The target was Lmo0513, a protein from Listeria, and the sequence used may be just one domain of it. The site took in a loop around Arg87, a patch running from Met48 to Glu55 with Cys93 and Phe95 nearby, and the C-terminal stretch from Ala145 to Lys151.

Target: MNNEQNMNQQIALFYFGYKAFTETADLIIAKHSLKRLHHRILFFTARMPGLTINELLTFLEISKQALHQPLAELKERELLTIEQGRRDKRQRCIFLTSAGKELENELGAAQRKQMSEIFTNSADTDGMHFTEVMEGYAKNRPGAAFIKDFKE

Starting nanobody: QVQLQESGGGLVQAGDSLRLSCAASGRTDSIYSMGWFRQAPGKEREFVAGINLNVDRTHYADFVKGRFTISRDNVKNTVYLQMNSLKPEDTAVYYCAAGQRSFIVLSDGLYDYWGQGTQVTVSS

The two are predicted to dock like this:
Amino acid sequence: MNNEQNMNQQIALFYFGYKAFTETADLIIAKHSLKRLHHRILFFTARMPGLTINELLTFLEISKQALHQPLAELKERELLTIEQGRRDKRQRCIFLTSAGKELENELGAAQRKQMSEIFTNSADTDGMHFTEVMEGYAKNRPGAAFIKDFKE
Amino acid sequence: QVQLQESGGGLVQAGDSLRLSCAASGRTDSIYSMGWFRQAPGKEREFVAGINLNVDRTHYADFVKGRFTISRDNVKNTVYLQMNSLKPEDTAVYYCAAGQRSFIVLSDGLYDYWGQGTQVTVSS
């Protein structure tokens, strides 16, 4: 087996696997006239309730300008609330509403089902090897230190 | 620099209540979350309860929901843990922790400041 050829195949699978992974949730959230970034906002807010806008930007690794409209759209649709900090009124803390939690649960359930079926049909039936490999990729991302602290 | 001082621990009987206090002093304007952890002999320190000081939102470990309540004094830098229906399994040293992040963190390694702990002992 040519190691370079094998690694080029793995590089391509990383790309195609990611596209397949996101498509599941993208199709669901498109029914709500929302997009992938809206899902990412819902996801991290559900995992870490009370994130400030700056803390959310740390997880998303996007600019404040890029976050502004998607966040406002989620607030307008009452999928999340933004509360001004009482201790520091410059801080805005983000929480999902009941409707936001329901939508995030629907999106997450579909992704977890897809992942479970793929793991079950592979030698990595519980996904432990997947976790180890992905931790290797993620270890230096700003939000990765908090993965073990996710709520729910 | 922030200093945390716990108080209110003691020896009680099963079914009793205790109220722990944690007073923060120093540069407390940089603290946006506080929480309680506990460590029983021979066990790892574990999360009990946390509060987001900006919006007074709380999170509880599954084992203490319904029995414990975290709260804070609106005008002081003090948080409380009201512990009701205490069990012998609740016997531990209880630590106050504080963080510079608003979201509540379950991992003790991600809190910036710690108290020295207060012993709670629940006899059967």
């Amino acid at each position: 087996m040519n190691n370079e050829q094998n690694m080029n195949q793995q590089i391509a699978l990383f790309y195609f696997g990611y596209k397949a992974f996101t498509e599941t949730a993208d199709l669901i959230i498109a029914k709500h006239s929302l997009k992938r970034l809206h899902h990412r906002i819902l996801f991290f807010t559900a995992r870490m309730p009370g994130l400030t806008i700056n803390e959310l930007l740390t997880f998303l690794e996007i600019s404040k300008q890029a976050l502004h409209q998607p966040l406002a759209e989620l607030k307008e649709r009452e999928l999340l609330t933004i509360e001004q900090g009482r201790r520091d009124k410059r801080q805005r803390c983000i929480f999902l509403t009941s409707a936001g939690k329901e939508l995030e649960n629907e999106l997450g359930a579909a992704q977890r089902k897809q992942m479970s079926e793929i793991f079950t049909n592979s030698a990595d039936t519980d996904g432990m090897h997947f976790t180890e490999v992905m931790e290797g990729y993620a270890k230096n991302r700003p939000g990765a230190a908090f993965i073990k602290d996710f709520k729910e | 620099q922030v200093q945390l001082q716990e108080s209110g621990g003691g020896l009680v009987q099963a079914g009793d209540s205790l109220r722990l206090s944690c007073a923060a002093s120093g540069r407390t304007d940089s603290i946006y979350s506080m929480g309680w952890f506990r460590q029983a002999p021979g066990k790892e320190r574990e999360f009990v309860a946390g509060i987001n000081l900006n919006v007074d939102r709380t999170h509880y470990a599954d084992f203490v929901k319904g029995r414990f309540t975290i709260s804070r004094d609106n005008v002081k830098n003090t948080v409380y843990l009201q512990m009701n229906s205490l069990k012998p399994e609740d016997t531990a040293v209880y630590y106050c922790a504080a963080g510079q992040r608003s979201f509540i963190v379950l991992s003790d390694g991600l809190y910036d400041y710690w108290g020295q702990g207060t012993q709670v002992t629940v006899s059967s």

Every structure and binding effect described here was inferred by computation, not observed in an experiment. Numbering ran sequentially along each chain, without an antibody scheme. Mutated residues always belonged to the nanobody, and the residues they touched to the target. Each mutant was built on, and compared with, the best design so far, called the template.

We began in CDR3 with Arg101Tyr, where the arginine lay against the target's Phe146. The mutant underperformed in silico. It could not be placed reliably on the target, so its contacts offered no explanation.

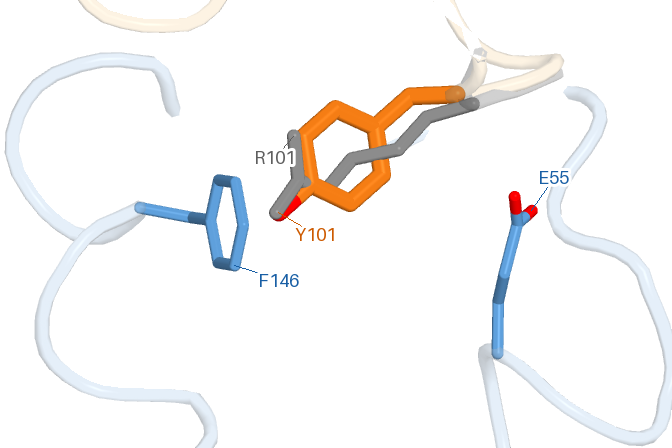
Arg101Tyr overlaid on the template's pose near Glu55 and Phe146, with the old side chain gray, the new one orange and target residues blue. Each close-up shows one of several predicted models, with close polar atoms joined by dashes; a bond that most other predictions lack is treated as absent in the text.

Leu110Asn changed another CDR3 residue resting on Phe146. This was a predicted gain, and the mutant became the template. The asparagine kept that contact and added hydrogen bonds to Asp149 and the backbone of Ala145, while the binder's Ser102 gained one to the backbone of Gly50. An amide probably suited this spot because it could satisfy the polar groups beside the ring.

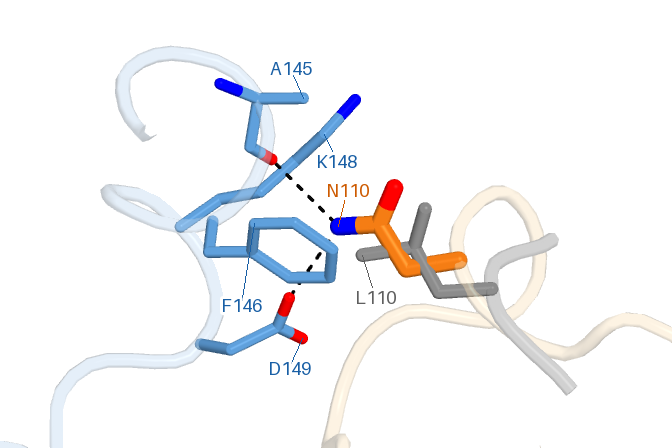
Leu110Asn beside target Ala145, Phe146 and Asp149.

Ser102Leu + Ile104Arg stayed in CDR3. The serine hydrogen-bonded with Gly50 and Glu55, and the isoleucine lay along Lys151, bonding to it through its backbone. The predicted loss was large, and no dependable pose emerged. Losing the hydroxyl or putting a positive charge beside a lysine could each have been responsible.

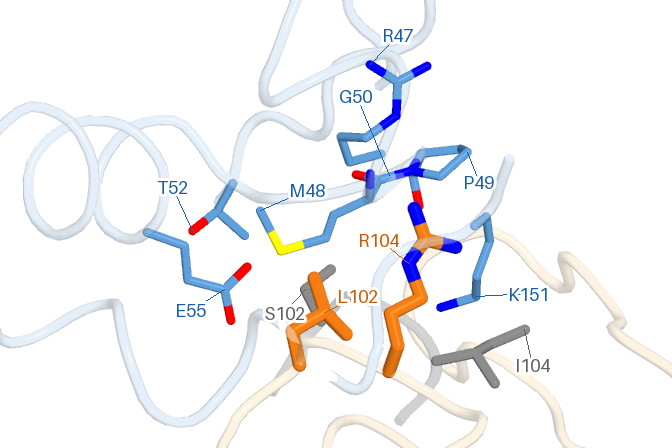
Ser102Leu + Ile104Arg overlaid on the template's pose near Gly50, Glu55 and Lys151.

In Arg57Tyr + Ile104Val, the CDR2 arginine had formed a salt bridge with Glu83 and leaned on Phe95, and the isoleucine was again the one at Lys151. This pair outperformed the template in silico by a wide margin and replaced it. Tyr57 gave up the salt bridge and settled against Pro49 and Phe95, while Val104 retained the isoleucine's contacts. An aromatic ring fitting these nonpolar neighbours was a plausible reason, although neither mutation was tested alone.

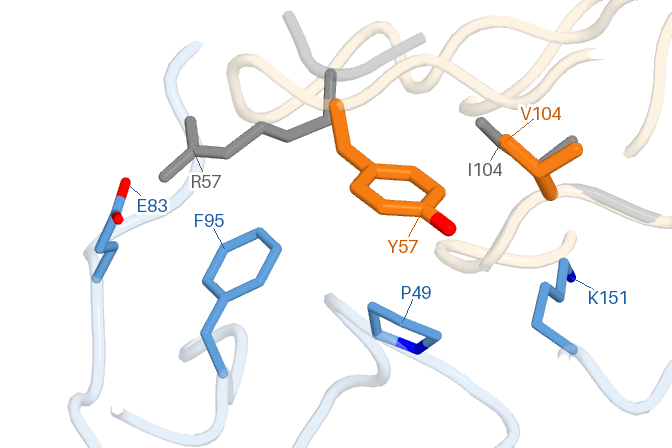
Arg57Tyr + Ile104Val with target Pro49, Glu83, Phe95 and Lys151.

Next came Asn52Ser + Arg101Tyr + Val105Pro. In CDR2, Asn52 only grazed Gly50; in CDR3, Arg101 met Phe146 and Val105 met Asp149. The combination was predicted to be helpful, and all three were carried forward. Tyr101 sat on Phe146, Pro105 just brushed Asp149, and Ser52 made no lasting contact. Proline may have stiffened the loop, but the contacts did not explain the gain. Since Arg101Tyr alone had underperformed on an earlier template, its effect may have depended on context.

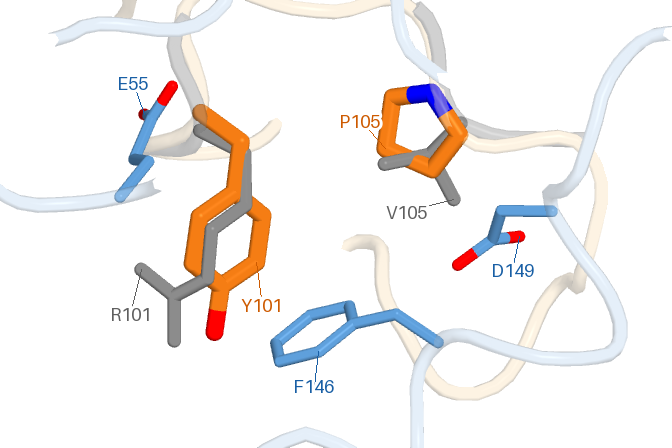
Arg101Tyr and Val105Pro near target Glu55, Phe146 and Asp149.

Ser102Thr added a methyl group to the serine that bonded with Gly50 and Glu55. It was predicted to be harmless but no better, so the template stayed. Threonine kept the backbone bond to Glu55 and exchanged the Gly50 bond for contact with the target's Thr52, apparently an even trade.

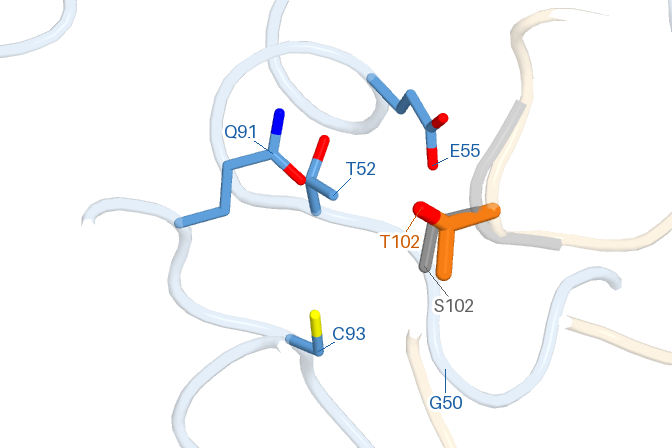
Ser102Thr among target Gly50, Thr52 and Glu55.

Thr28Arg + Asp29Glu + Leu106Val spanned two loops. In CDR1, Thr28 bonded to Arg87 through its backbone and Asp29 hardly reached it. In CDR3, Leu106 made a backbone bond to Asp149 and lay against both it and Lys151. These mutations were expected to hurt and were dropped. The backbone bonds survived, but the shorter valine lost Lys151, and Arg28 brought positive charge near Arg87; either might have mattered.

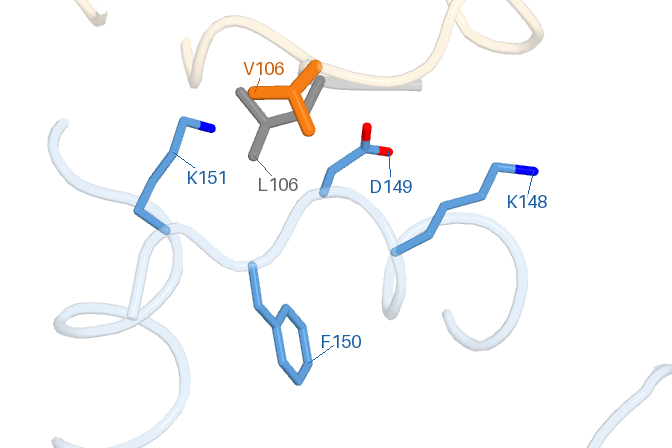
Leu106Val beside target Asp149 and Lys151.

Ile31Leu + Tyr32Ser + Asn54Tyr centred on the Arg87 loop. Ile31 made a backbone bond to Arg87, and Tyr32 rested against it. In CDR2, Asn54 touched Gly85 and Arg87 and hydrogen-bonded to Gln91 and the backbones of Arg86 and Arg87. The result was a large predicted loss. Leu31 kept its bond, but Ser32 had no stable contact. Tyr54 lay on Arg87 and Gln91, with only the backbone-to-backbone bond to Arg86 remaining, and the binder's Leu53 came off Arg87. A looser hold on that arginine was the likely cause.

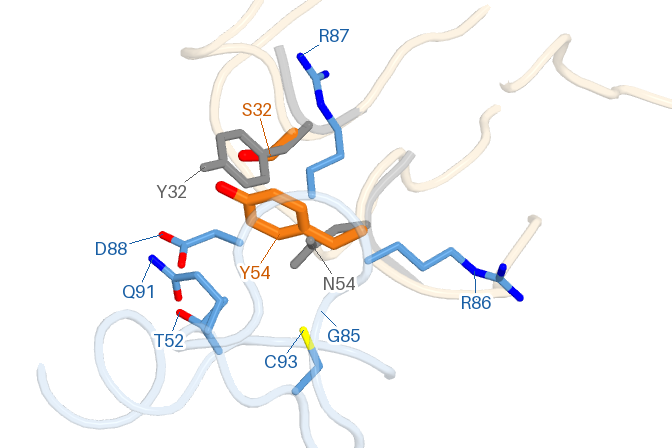
Asn54Tyr and Tyr32Ser at the target loop containing Arg86, Arg87 and Gln91.

Leu53Phe + Tyr101Ile + Ser102His altered the CDR2 leucine on Arg87, the tyrosine on Phe146 and the serine between Gly50 and Glu55. The predicted effect was neutral, leaving the template in place. Phe53 and Ile101 kept their predecessors' partners, while His102 reached Thr52 and Gln91 and hydrogen-bonded to Glu55 and Asp88. However, the Gly50 bond disappeared, as did the binder's Asn54 bond to Gln91, so gains and losses may have cancelled.

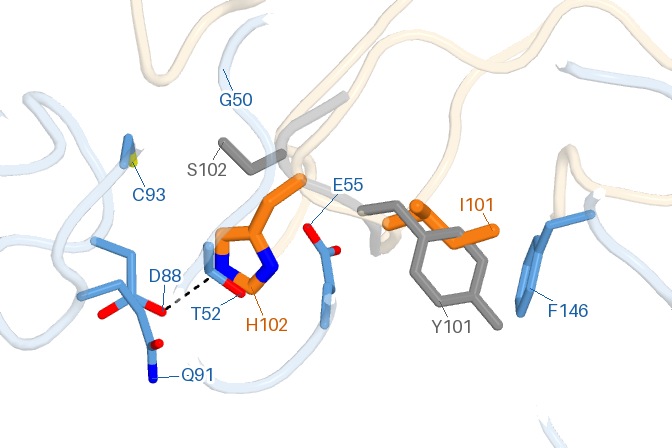
Ser102His and Tyr101Ile with target Thr52, Glu55, Asp88, Gln91 and Phe146.

Within CDR2, Leu53Ile + Tyr57Gln replaced the leucine against Arg87 and the tyrosine against Pro49 and Phe95. This mutant underperformed badly in silico. Ile53 still met Arg87, but Gln57 held only Phe95, and a new salt bridge from the binder's Asp56 to Arg86 did not compensate. Here was another hint that a ring at 57 mattered, though isoleucine's branching may have contributed.

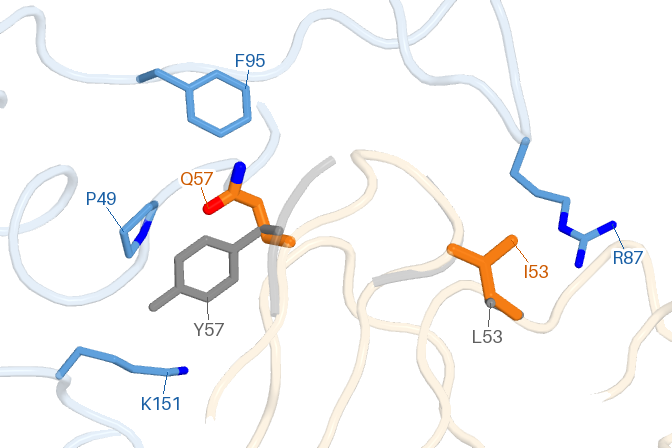
Tyr57Gln + Leu53Ile near target Pro49, Arg87 and Phe95.

Thr28Pro + Ile31Val changed the CDR1 residues whose backbones bonded to Arg87. They were predicted to be harmless, with no gain to carry forward. Both bonds persisted, as one might expect when the main chain does the work.

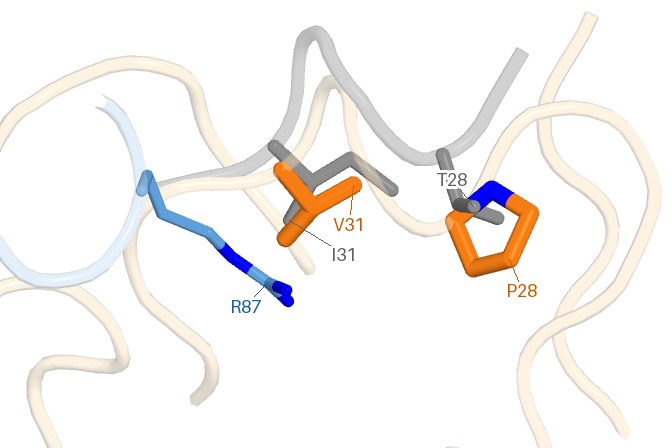
Thr28Pro + Ile31Val beside target Arg87.

Asn54Leu removed the amide from the residue that hydrogen-bonded with Arg86, Arg87 and Gln91. It performed about as well as the template in silico and was not adopted. Leucine kept the backbone-to-backbone bond with Arg86 and nestled among Gly85, Arg87, Gln91 and Cys93. Similar in size to asparagine, it seemed to make up in nonpolar contact what it lost in hydrogen bonds.

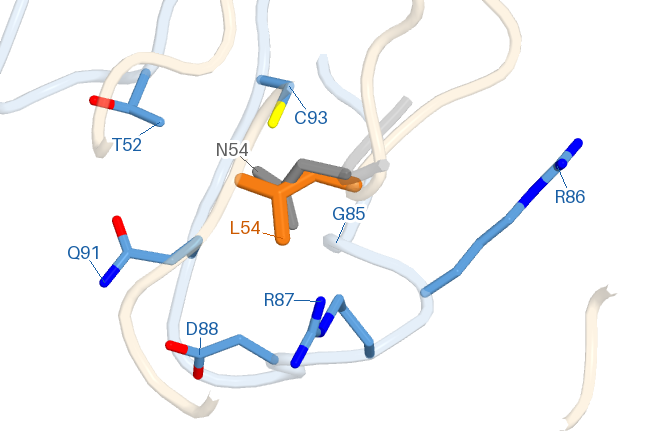
Asn54Leu among target Gly85, Arg86, Arg87, Gln91 and Cys93.

Ile31Leu then appeared alone, at a residue whose contact was a backbone bond to Arg87. No real change was predicted, and the template stood. The bond remained, which suggested that the earlier loss involving this mutation came from Tyr32Ser, Asn54Tyr or both.

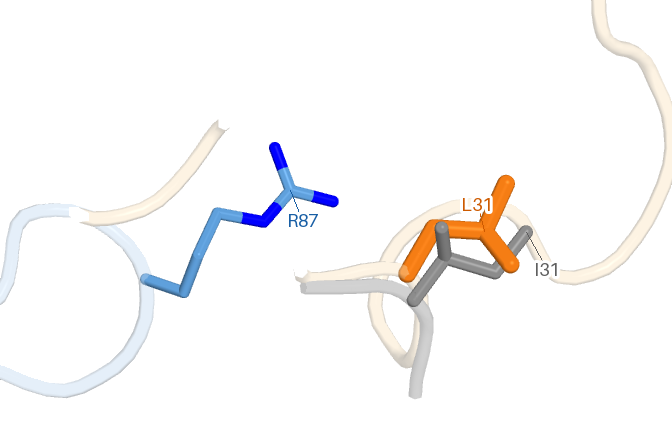
Ile31Leu next to target Arg87.

Ile31Glu + Val55Leu + Tyr101Leu involved that same isoleucine, the CDR2 valine tucked against Gly50, Cys93 and Phe95, and the tyrosine on Phe146. Together they were predicted to be very harmful. All three new residues kept the old partners, so the contacts gave little explanation. Leucine may have crowded the space that valine filled.

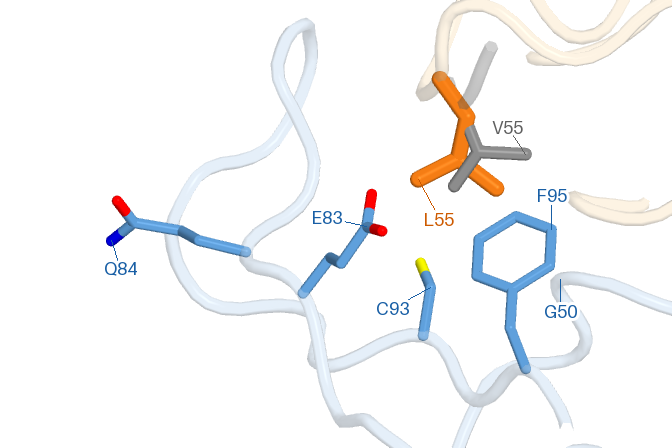
Val55Leu against target Gly50, Cys93 and Phe95.

Leu53Glu + Val55Ile + Asn110Tyr replaced the leucine on Arg87, the same tucked valine, and the asparagine bonded to Ala145 and Asp149. This was expected to hurt severely, and the modelled pose was too uncertain to read. A new charge at 53, extra bulk at 55 and the missing amide at 110 were all possible causes.

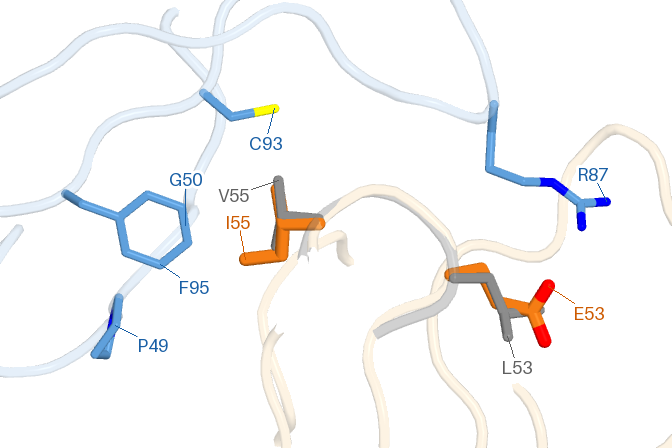
Val55Ile and Leu53Glu overlaid on the template's pose near Gly50, Arg87, Cys93 and Phe95.

Pro105Tyr exchanged the CDR3 proline that just brushed Asp149. A predicted loss followed. The tyrosine only skimmed Asp149 and Lys151, and the binder's Ser102 lost its bond to Gly50. Proline may therefore have served the loop's shape more than any direct contact.

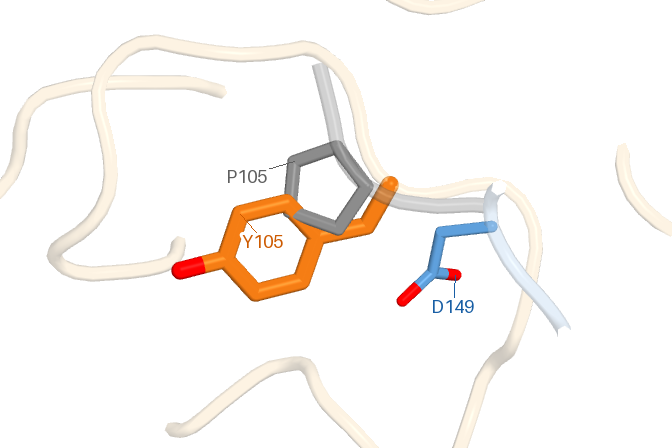
Pro105Tyr near target Asp149.

Tyr32Phe + Tyr101Trp + Asn110Leu changed the tyrosines on Arg87 and Phe146 and undid the amide bonded to Ala145 and Asp149. The mutant underperformed in silico. Phe32 extended its contact to Asp88 and Trp101 to Glu55, while Leu110 touched Phe146 and Asp149 without hydrogen bonds. Those missing bonds were a likely cause, in keeping with the earlier predicted gain from Leu110Asn alone.

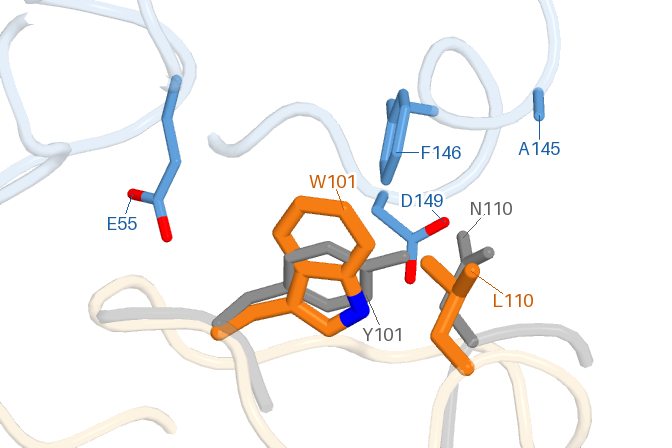
Asn110Leu and Tyr101Trp with target Glu55, Ala145, Phe146 and Asp149.

In Ile31Pro + Tyr101Gly + Ser107Thr, the isoleucine and the CDR3 serine had made backbone bonds to Arg87 and Asp149 respectively, and the tyrosine had covered Phe146. The set was predicted to be harmful. Both backbone bonds held, and Thr107 added contact with Lys148 and a further bond to Asp149. Gly101, however, left Phe146 and scarcely reached Glu55, which probably outweighed those additions.

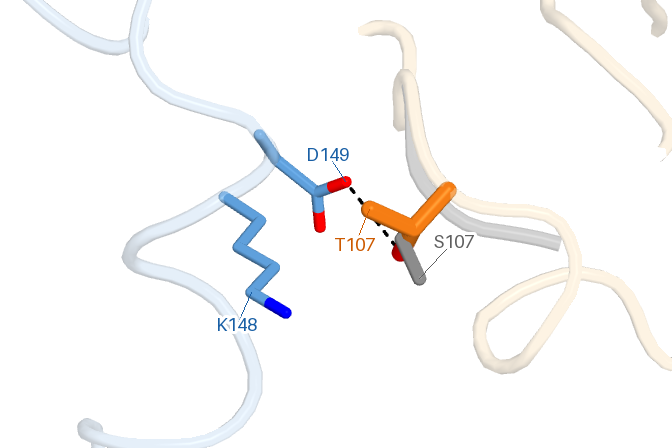
Ser107Thr beside target Lys148 and Asp149.

The best design overall carried Asn52Ser + Arg57Tyr + Arg101Tyr + Ile104Val + Val105Pro + Leu110Asn. It far outperformed the starting nanobody in silico, and its interface was modelled with confidence.

Final nanobody: QVQLQESGGGLVQAGDSLRLSCAASGRTDSIYSMGWFRQAPGKEREFVAGISLNVDYTHYADFVKGRFTISRDNVKNTVYLQMNSLKPEDTAVYYCAAGQYSFVPLSDGNYDYWGQGTQVTVSS

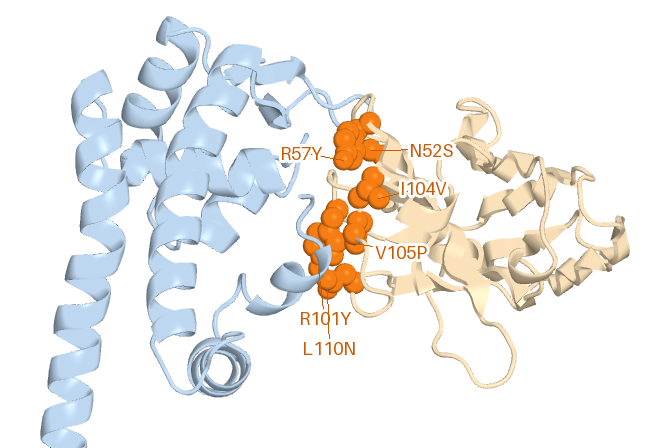
The final complex, with the target pale blue, the binder pale orange and the side chains that differ from the start as orange spheres.

What did this target want? At its C-terminal stretch, the predictions favored an amide at binder position 110 to bond with Ala145 and Asp149, the best-isolated gain. They also favored a side chain at 101 large enough to reach Phe146, and proline over tyrosine at 105. Backbone bonds from binder positions 104, 106 and 107 held Lys151 and Asp149. The binder's Phe103, never varied, lay against Met48, Leu51, Glu55 and Phe146, and polar residues were tolerated next door at 102.

Across the rest of the site, the predictions favored tyrosine at 57 against Pro49 and Phe95, a compact valine at 55, and a medium-sized residue at 54, either asparagine or leucine. The target's Arg87 was held by a ring at 32, a nonpolar side chain at 53 and backbone bonds from 28 and 31, where several uncharged side chains served. The things to avoid, inferred mostly from combined mutations, were extra bulk at 54 or 55, stripping the side chain at 32 or 101, losing the ring at 57 or the amide at 110, and new charges near Arg87 or Lys151.